Nanobody mutations against a winged helix-turn-helix protein

The starting design is a nanobody modelled against a largely helical face of its target, a winged helix-turn-helix DNA-binding domain containing protein. All structures and outcomes here are computed, not measured, and real binding may differ.

Target: MVGPGLTPTDTANVLFQAWTRPFAIQSDFARLNAAVIAMAASDGLITTRLAAGLYGRRWLITPTGLRRLYVLWAEHGGQPETIEEPSDAE

Starting nanobody: QVQLQESGGGLVQAGGSLRLSCAASGRTSNIKIMGWFRQAPGKEREFVATILTDSGNTYYTDSVKGRFTISRDNAKNTVYLQMNSLKPDDTAVYYCAAITARTIAGGGIEISFYWGQGTQVTVSS

Co-folded model of the target and the binder:
């Protein structure tokens, strides 16, 4: 039923933002990426937790999320620059 | 478009040191993260170290903590990996990597990933 944005690239975008510039739970970025954020949070990749029993209003990457971002980078990022086809428009 | 060129690889005895360099060229103003991955024969490419260009924060895989140091020369768009106390297990092709990011309408983020061609590091016992 849900259409948008659950590709590895969409997940990487949310994890990257949560890592480098944690974003508000009520923000345009969060609304644009609601489905991805729901899945990432459910998988324990991002959290609002600051400490035991303390929760903020920004999405932060977790250690599990950071490991996942590195895997996504290694598997789905750009190829070494040796033999790129013209149709590879990334 | 970003191009990455590694240098500094080679053969070294266990316990030795090497310094890898990676020069970025092209549209480098959007680079937000630079780092190093490595791939040993028969293994998947694995994360080694990253540095965030805005904050300077660094991150390392556990097996290299205390031995490897990532740093960046902002004036030259160059990142370095100082590798000390090298072990045979560090033998691999080391790839420079970069992530670029730009903000798009509605506050979304567009990310692109770039790799260099790799430089061989061989640590003899």
């Amino acid at each position: 039923m849900v259409g948008p944005g659950l590709t590895p690239t969409d997940t990487a975008n949310v994890l990257f933002q949560a890592w480098t510039r944690p974003f508000a739970i009520q923000s345009d970025f969060a609304r644009l990426n609601a489905a991805v954020i729901a899945m990432a949070a459910s998988d324990g990749l991002i959290t609002t937790r600051l400490a035991a029993g303390l929760y903020g209003r920004r999405w932060l990457i977790t250690p599990t999320g950071l490991r996942r971002l590195y895997v996504l980078w290694a598997e789905h990022g750009g190829q070494p620059e040796t033999i790129e086809e013209p149709s590879d428009a990334e | 478009q970003v191009q990455l060129q590694e240098s500094g690889g080679g053969l070294v005895q266990a316990g030795g040191s090497l310094r890898l360099s990676c020069a970025a060229s092209g549209r480098t103003s959007n680079i937000k993260i630079m780092g190093w991955f490595r791939q040993a024969p028969g293994k998947e490419r694995e994360f080694v170290a990253t540095i965030l260009t805005d904050s300077g924060n660094t991150y390392y895989t556990d097996s290299v903590k205390g031995r490897f140091t990532i740093s960046r020369d902002n004036a030259k768009n160059t990142v370095y990996l100082q590798m000390n106390s090298l072990k045979p297990d560090d033998t691999a092709v080391y790839y420079c990597a970069a992530i670029t990011a730009r903000t798009i309408a509605g506050g979304g983020i567009e990310i692109s990933f770039y790799w260099g061609q790799g430089t061989q590091v061989t640590v003899s016992s």

Numbering runs sequentially along each chain, and residues are the binder's unless marked as the target's. All three CDR loops, with framework residues F37, F47 and W115, surround an aromatic patch formed by target F16, W19, Y70 and W73. Each candidate is built on and compared with the best design so far, called the reference.

With F113→P, is binding tightened or loosened?

Prediction: Greatly loosened. F113 in CDR3 rests against target W73 and G77, and the mutant has no reliable pose. Proline removes the aromatic ring and constrains the backbone, and either change could be responsible.

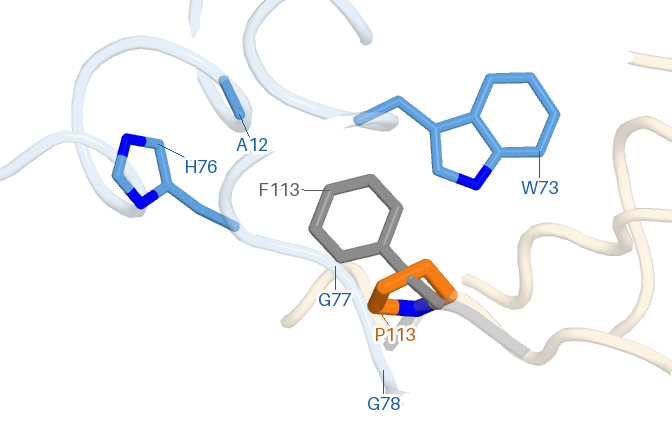
F113→P is overlaid on the earlier pose near target W73 and G77, with the old side chain gray, the new one orange and target residues blue. Dashes in these pictures mark polar contacts in a single prediction; the discussion ignores those that don't recur across predictions.

Do I109→R and F113→M make this binder stickier?

Prediction: No, far less sticky. I109 in CDR3 lies against target F16, Q17 and F29. Arginine brings charge to that largely nonpolar spot while methionine removes a neighboring ring, and either might explain why no convincing complex forms.

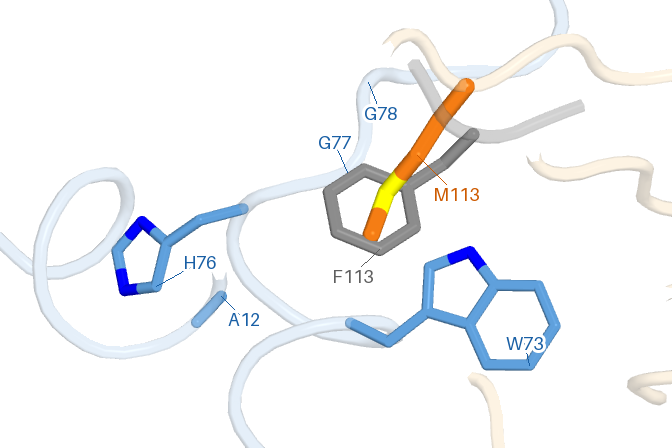
F113→M is shown near target W73, H76 and G77.

Is I111→S with F113→Y a gain or a loss for binding?

Prediction: Seemingly a large loss, with the binder's placement uncertain. I111 in CDR3 covers target A12, N13 and F16. Small, polar serine probably cannot replace that packing, though its effect is not separated from the tyrosine's.

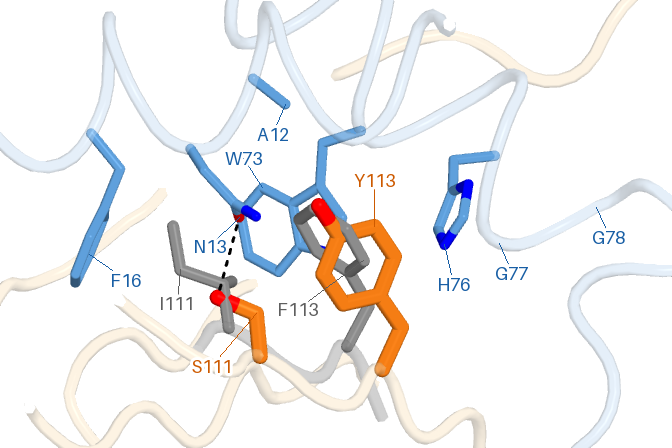
I111→S and F113→Y appear with target N13, F16 and W73.

What's the binding outcome of T103→S with I104→V?

Prediction: An improvement, and both mutations enter the reference. Neither CDR3 position holds a steady contact with the target before or after, so the contacts leave this gain unexplained.

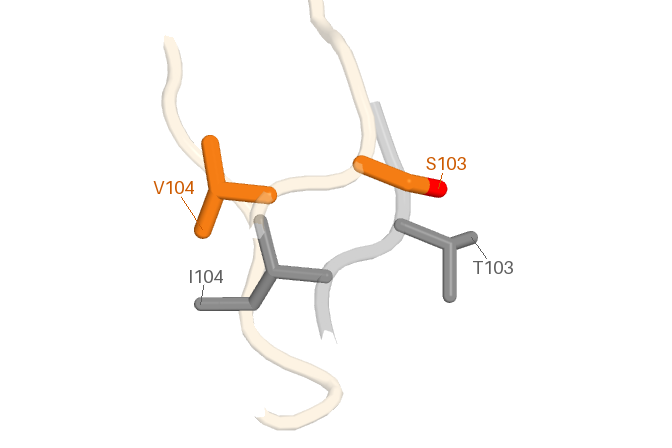
T103→S and I104→V are shown with no target residue close enough to draw.

How does G108→S with F113→L rank against the reference?

Prediction: Far below it, without a dependable pose. G108 only grazes target L32, while F113 now leans on target W73 and H76. Serine may restrict the loop, or leucine may poorly replace a flat ring.

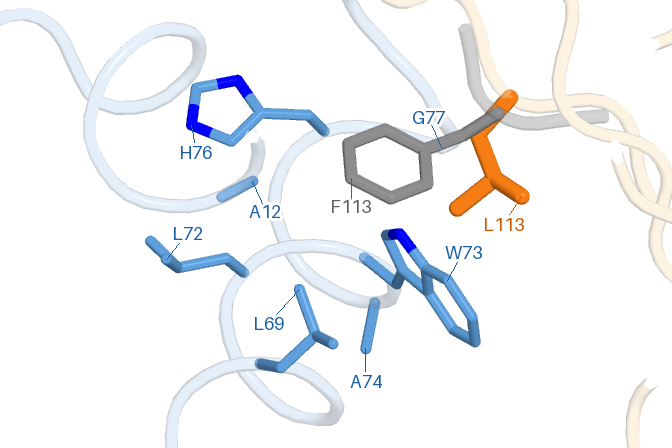
F113→L is shown beside target L72, W73 and H76.

Is T50→S a help, a hindrance or neither?

Prediction: A hindrance. T50 in CDR2 hydrogen-bonds to target Y70 and presses against target Y70 and W73, whereas serine only brushes them and target W19. Both have a hydroxyl, so threonine's methyl probably supplies packing and orients the bond.

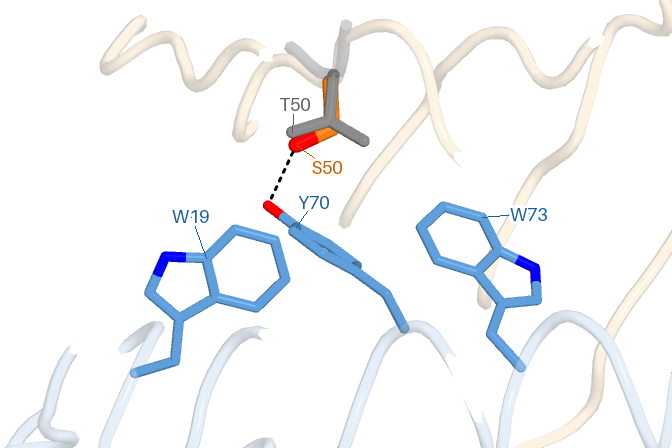
T50→S is shown among target W19, Y70 and W73.

Does A97→V tighten or loosen binding?

Prediction: It loosens it, by the look of it. A97 in CDR3 touches target W73, but valine keeps no steady contact and the binder shifts, suggesting too little room for branching. I33 and L52 leave target T20, and T50 leaves target W73. R45 gains hydrogen bonds to the backbone of target A74 and G78, while E44 nears the like-charged target E75.

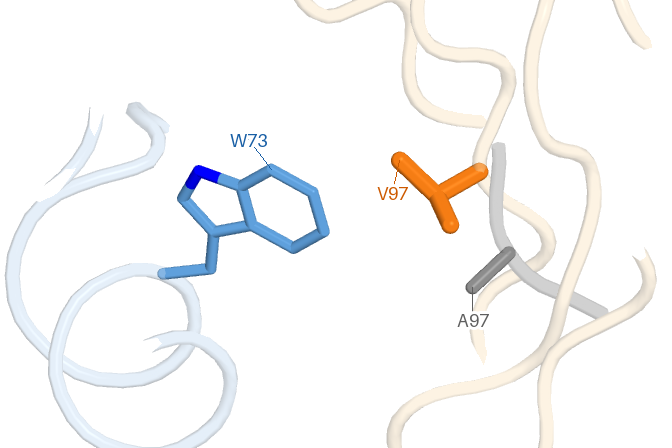
A97→V is shown next to target W73.

Is the binder stickier with I33→W and L52→Q?

Prediction: No, much less sticky, and no clear pose emerges. I33 in CDR1 nestles among target F16, W19, T20 and W73, and L52 in CDR2 meets target W19 and T20. Tryptophan may overfill the site, and glutamine may weaken its hydrophobic edge.

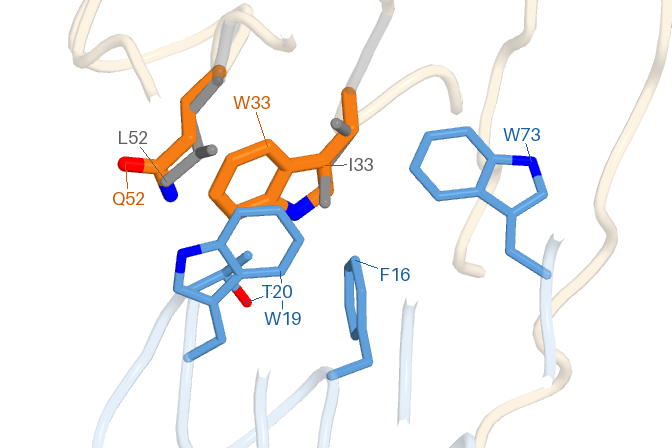
I33→W and L52→Q are overlaid on the earlier pose beside target F16, W19, T20 and W73.

Would you call I33→R a gain or a loss?

Prediction: Seemingly a heavy loss. Isoleucine's contacts with the aromatic patch give way to an unsettled complex. Arginine is probably too long for this site, and its charge costly to bury.

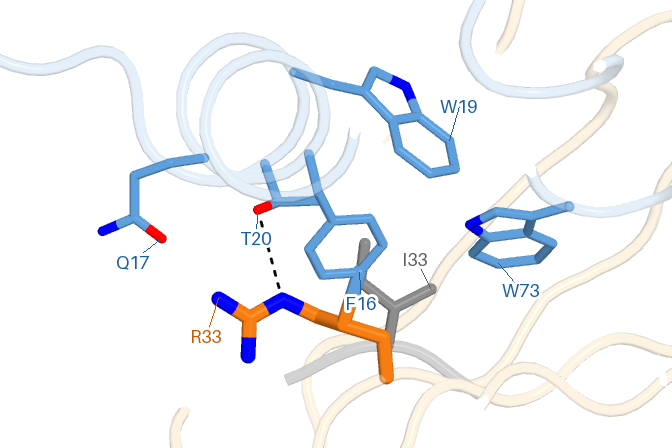
I33→R is shown among target F16, W19 and W73.

What happens to binding with R27→F?

Prediction: A large reduction, with no trustworthy pose. R27 in CDR1 only skims target S87 and D88. Attraction to the target's acidic tail could matter, but such faint contacts do not explain so large a drop.

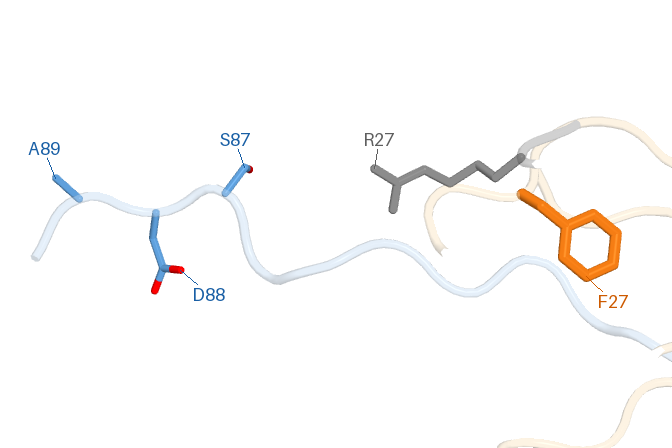
R27→F is shown near target S87, D88 and A89.

Where does I111→N rank against the reference?

Prediction: Far below it. I111 lies against target A12, N13 and F16, with a backbone hydrogen bond to target N13, and the mutant finds no firm placement. Asparagine is of broadly similar size but polar, which suggests this position needs hydrophobicity.

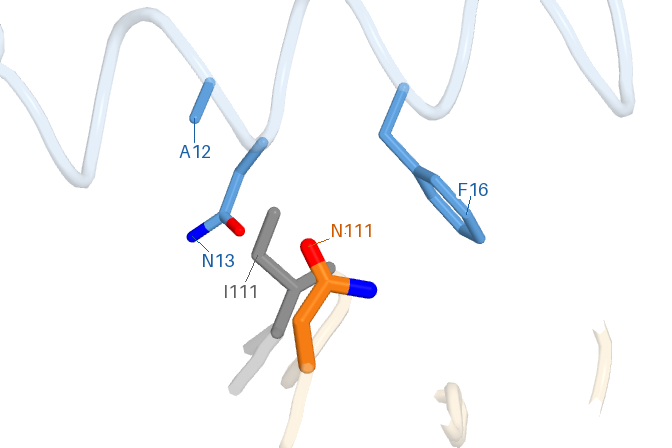
I111→N is shown with target A12, N13 and F16.

What is your verdict on K32→L with D54→G: help, hindrance or neither?

Prediction: A severe hindrance, leaving the pose in doubt. K32 in CDR1 rests on target F16, and D54 in CDR2 forms a salt bridge with target R21. Glycine cannot make that bridge and leucine lacks lysine's reach, so either could contribute.

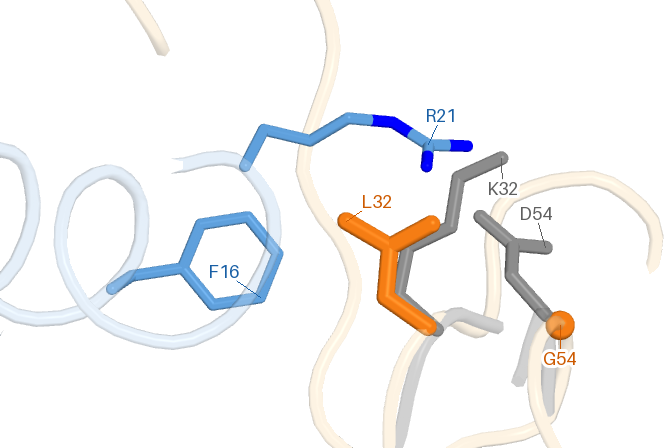
K32→L and D54→G are overlaid on the earlier pose near target F16 and R21.

With K32→R and F113→Y, is binding tightened or loosened?

Prediction: Tightened, by the look of it, and both are carried forward. R32 still meets target F16, adds a hydrogen bond to target T20 and lies against target R21 despite their like charges. Y113 keeps a ring against target W73 and H76. Elsewhere, L52 leaves target T20, while target N13 loses its packing with I111 and its bond to the I109 backbone.

Neither mutation can be credited alone, but tyrosine's acceptability here points toward serine as the trouble in the earlier I111→S pairing.

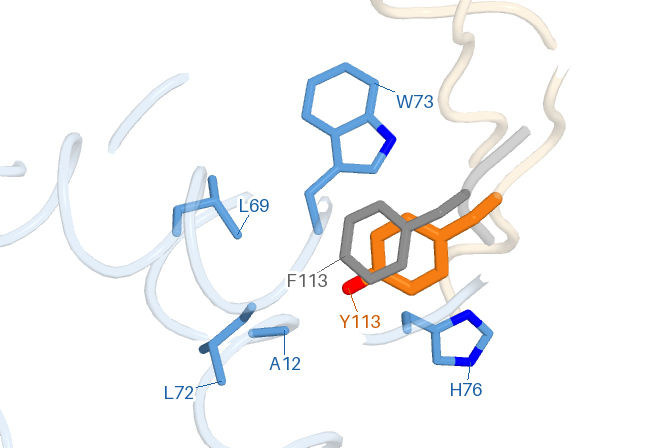
F113→Y is shown beside target L72, W73 and H76.

Does I33→V make the binder stickier?

Prediction: Yes, stickier, and it joins the reference. Valine gives up target T20 but still touches target F16, W19 and W73. Given the tryptophan and arginine candidates, this site appears to prefer a compact hydrophobic side chain.

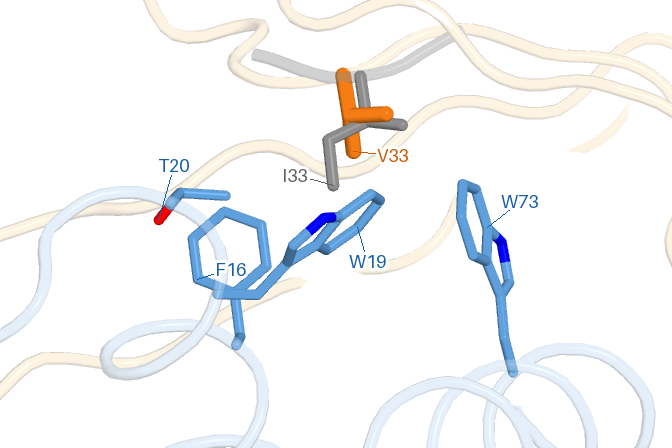
I33→V is shown among target F16, W19, T20 and W73.

Is A105→G a gain or a loss, in your view?

Prediction: Seemingly a gain, and it is kept. Neither residue steadily touches the target. Elsewhere, R32 gains a hydrogen bond to target Q17 and R45 one to the backbone of target A74, while I111 leaves target A12 and E44 approaches the like-charged target E75. Glycine's flexibility may let CDR3 settle differently.

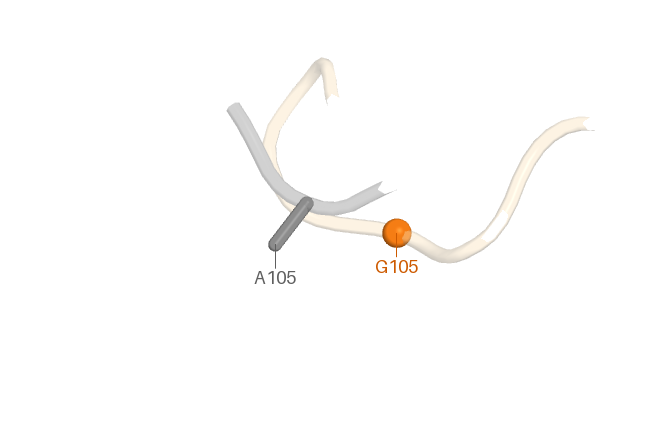
A105→G is shown with the old binder overlaid on the new pose and no target residue close enough to draw.

What's the binding outcome of G106→Y with Y113→D?

Prediction: A steep reduction, with no credible pose. Y113 by now hydrogen-bonds to target N13 and pairs backbones with target Q79, besides resting on target W73 and H76. Aspartate swaps its ring for a charge. G106 lightly touches target D28 and L32, where tyrosine might also crowd the loop.

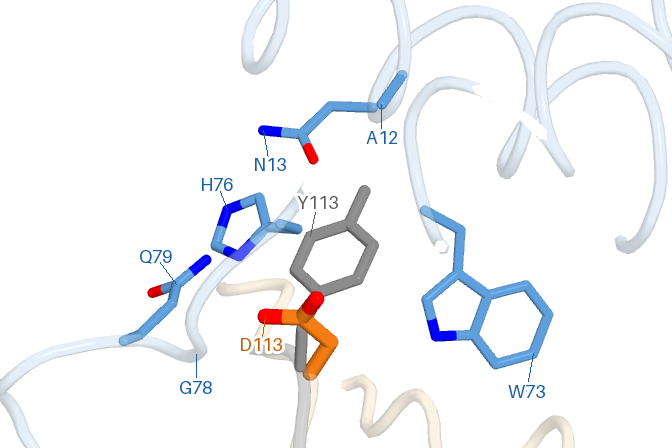
Y113→D is overlaid on the earlier pose near target N13, W73, H76 and Q79.

The best design carries K32→R, I33→V, T103→S, I104→V, A105→G and F113→Y. It is predicted to bind far better than the start, with a confidently modelled interface.

Final nanobody: QVQLQESGGGLVQAGGSLRLSCAASGRTSNIRVMGWFRQAPGKEREFVATILTDSGNTYYTDSVKGRFTISRDNAKNTVYLQMNSLKPDDTAVYYCAAITARSVGGGGIEISYYWGQGTQVTVSS

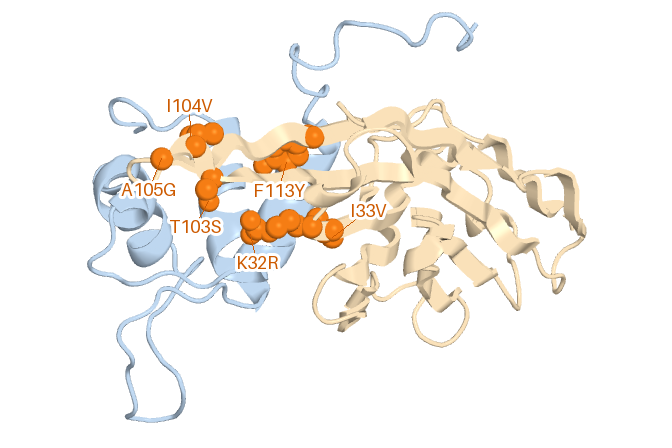
The final complex shows the target in pale blue, the binder in pale orange and the mutated side chains as orange spheres.

The predictions favor close hydrophobic coverage of target F16, W19, Y70 and W73. That means compact V33, tiny A97, aliphatic L52, I99 and I111, and aromatic F37, F47 and W115, with I109 reaching target F29 nearby. Position 113 appears to want phenylalanine or tyrosine. Hydrogen bonds complete the fit: T50 to target Y70, Y59 to target W19, and R32 to target Q17 and T20. Smaller residues across positions 103 to 105 are also favored, despite making no steady contact.

The predictions discourage bulk or charge at 33, branching at 97, polarity at 111 and trimming T50 to serine. They also caution against losing the ring at 113, or treating a lightly touching residue such as R27 as free to change.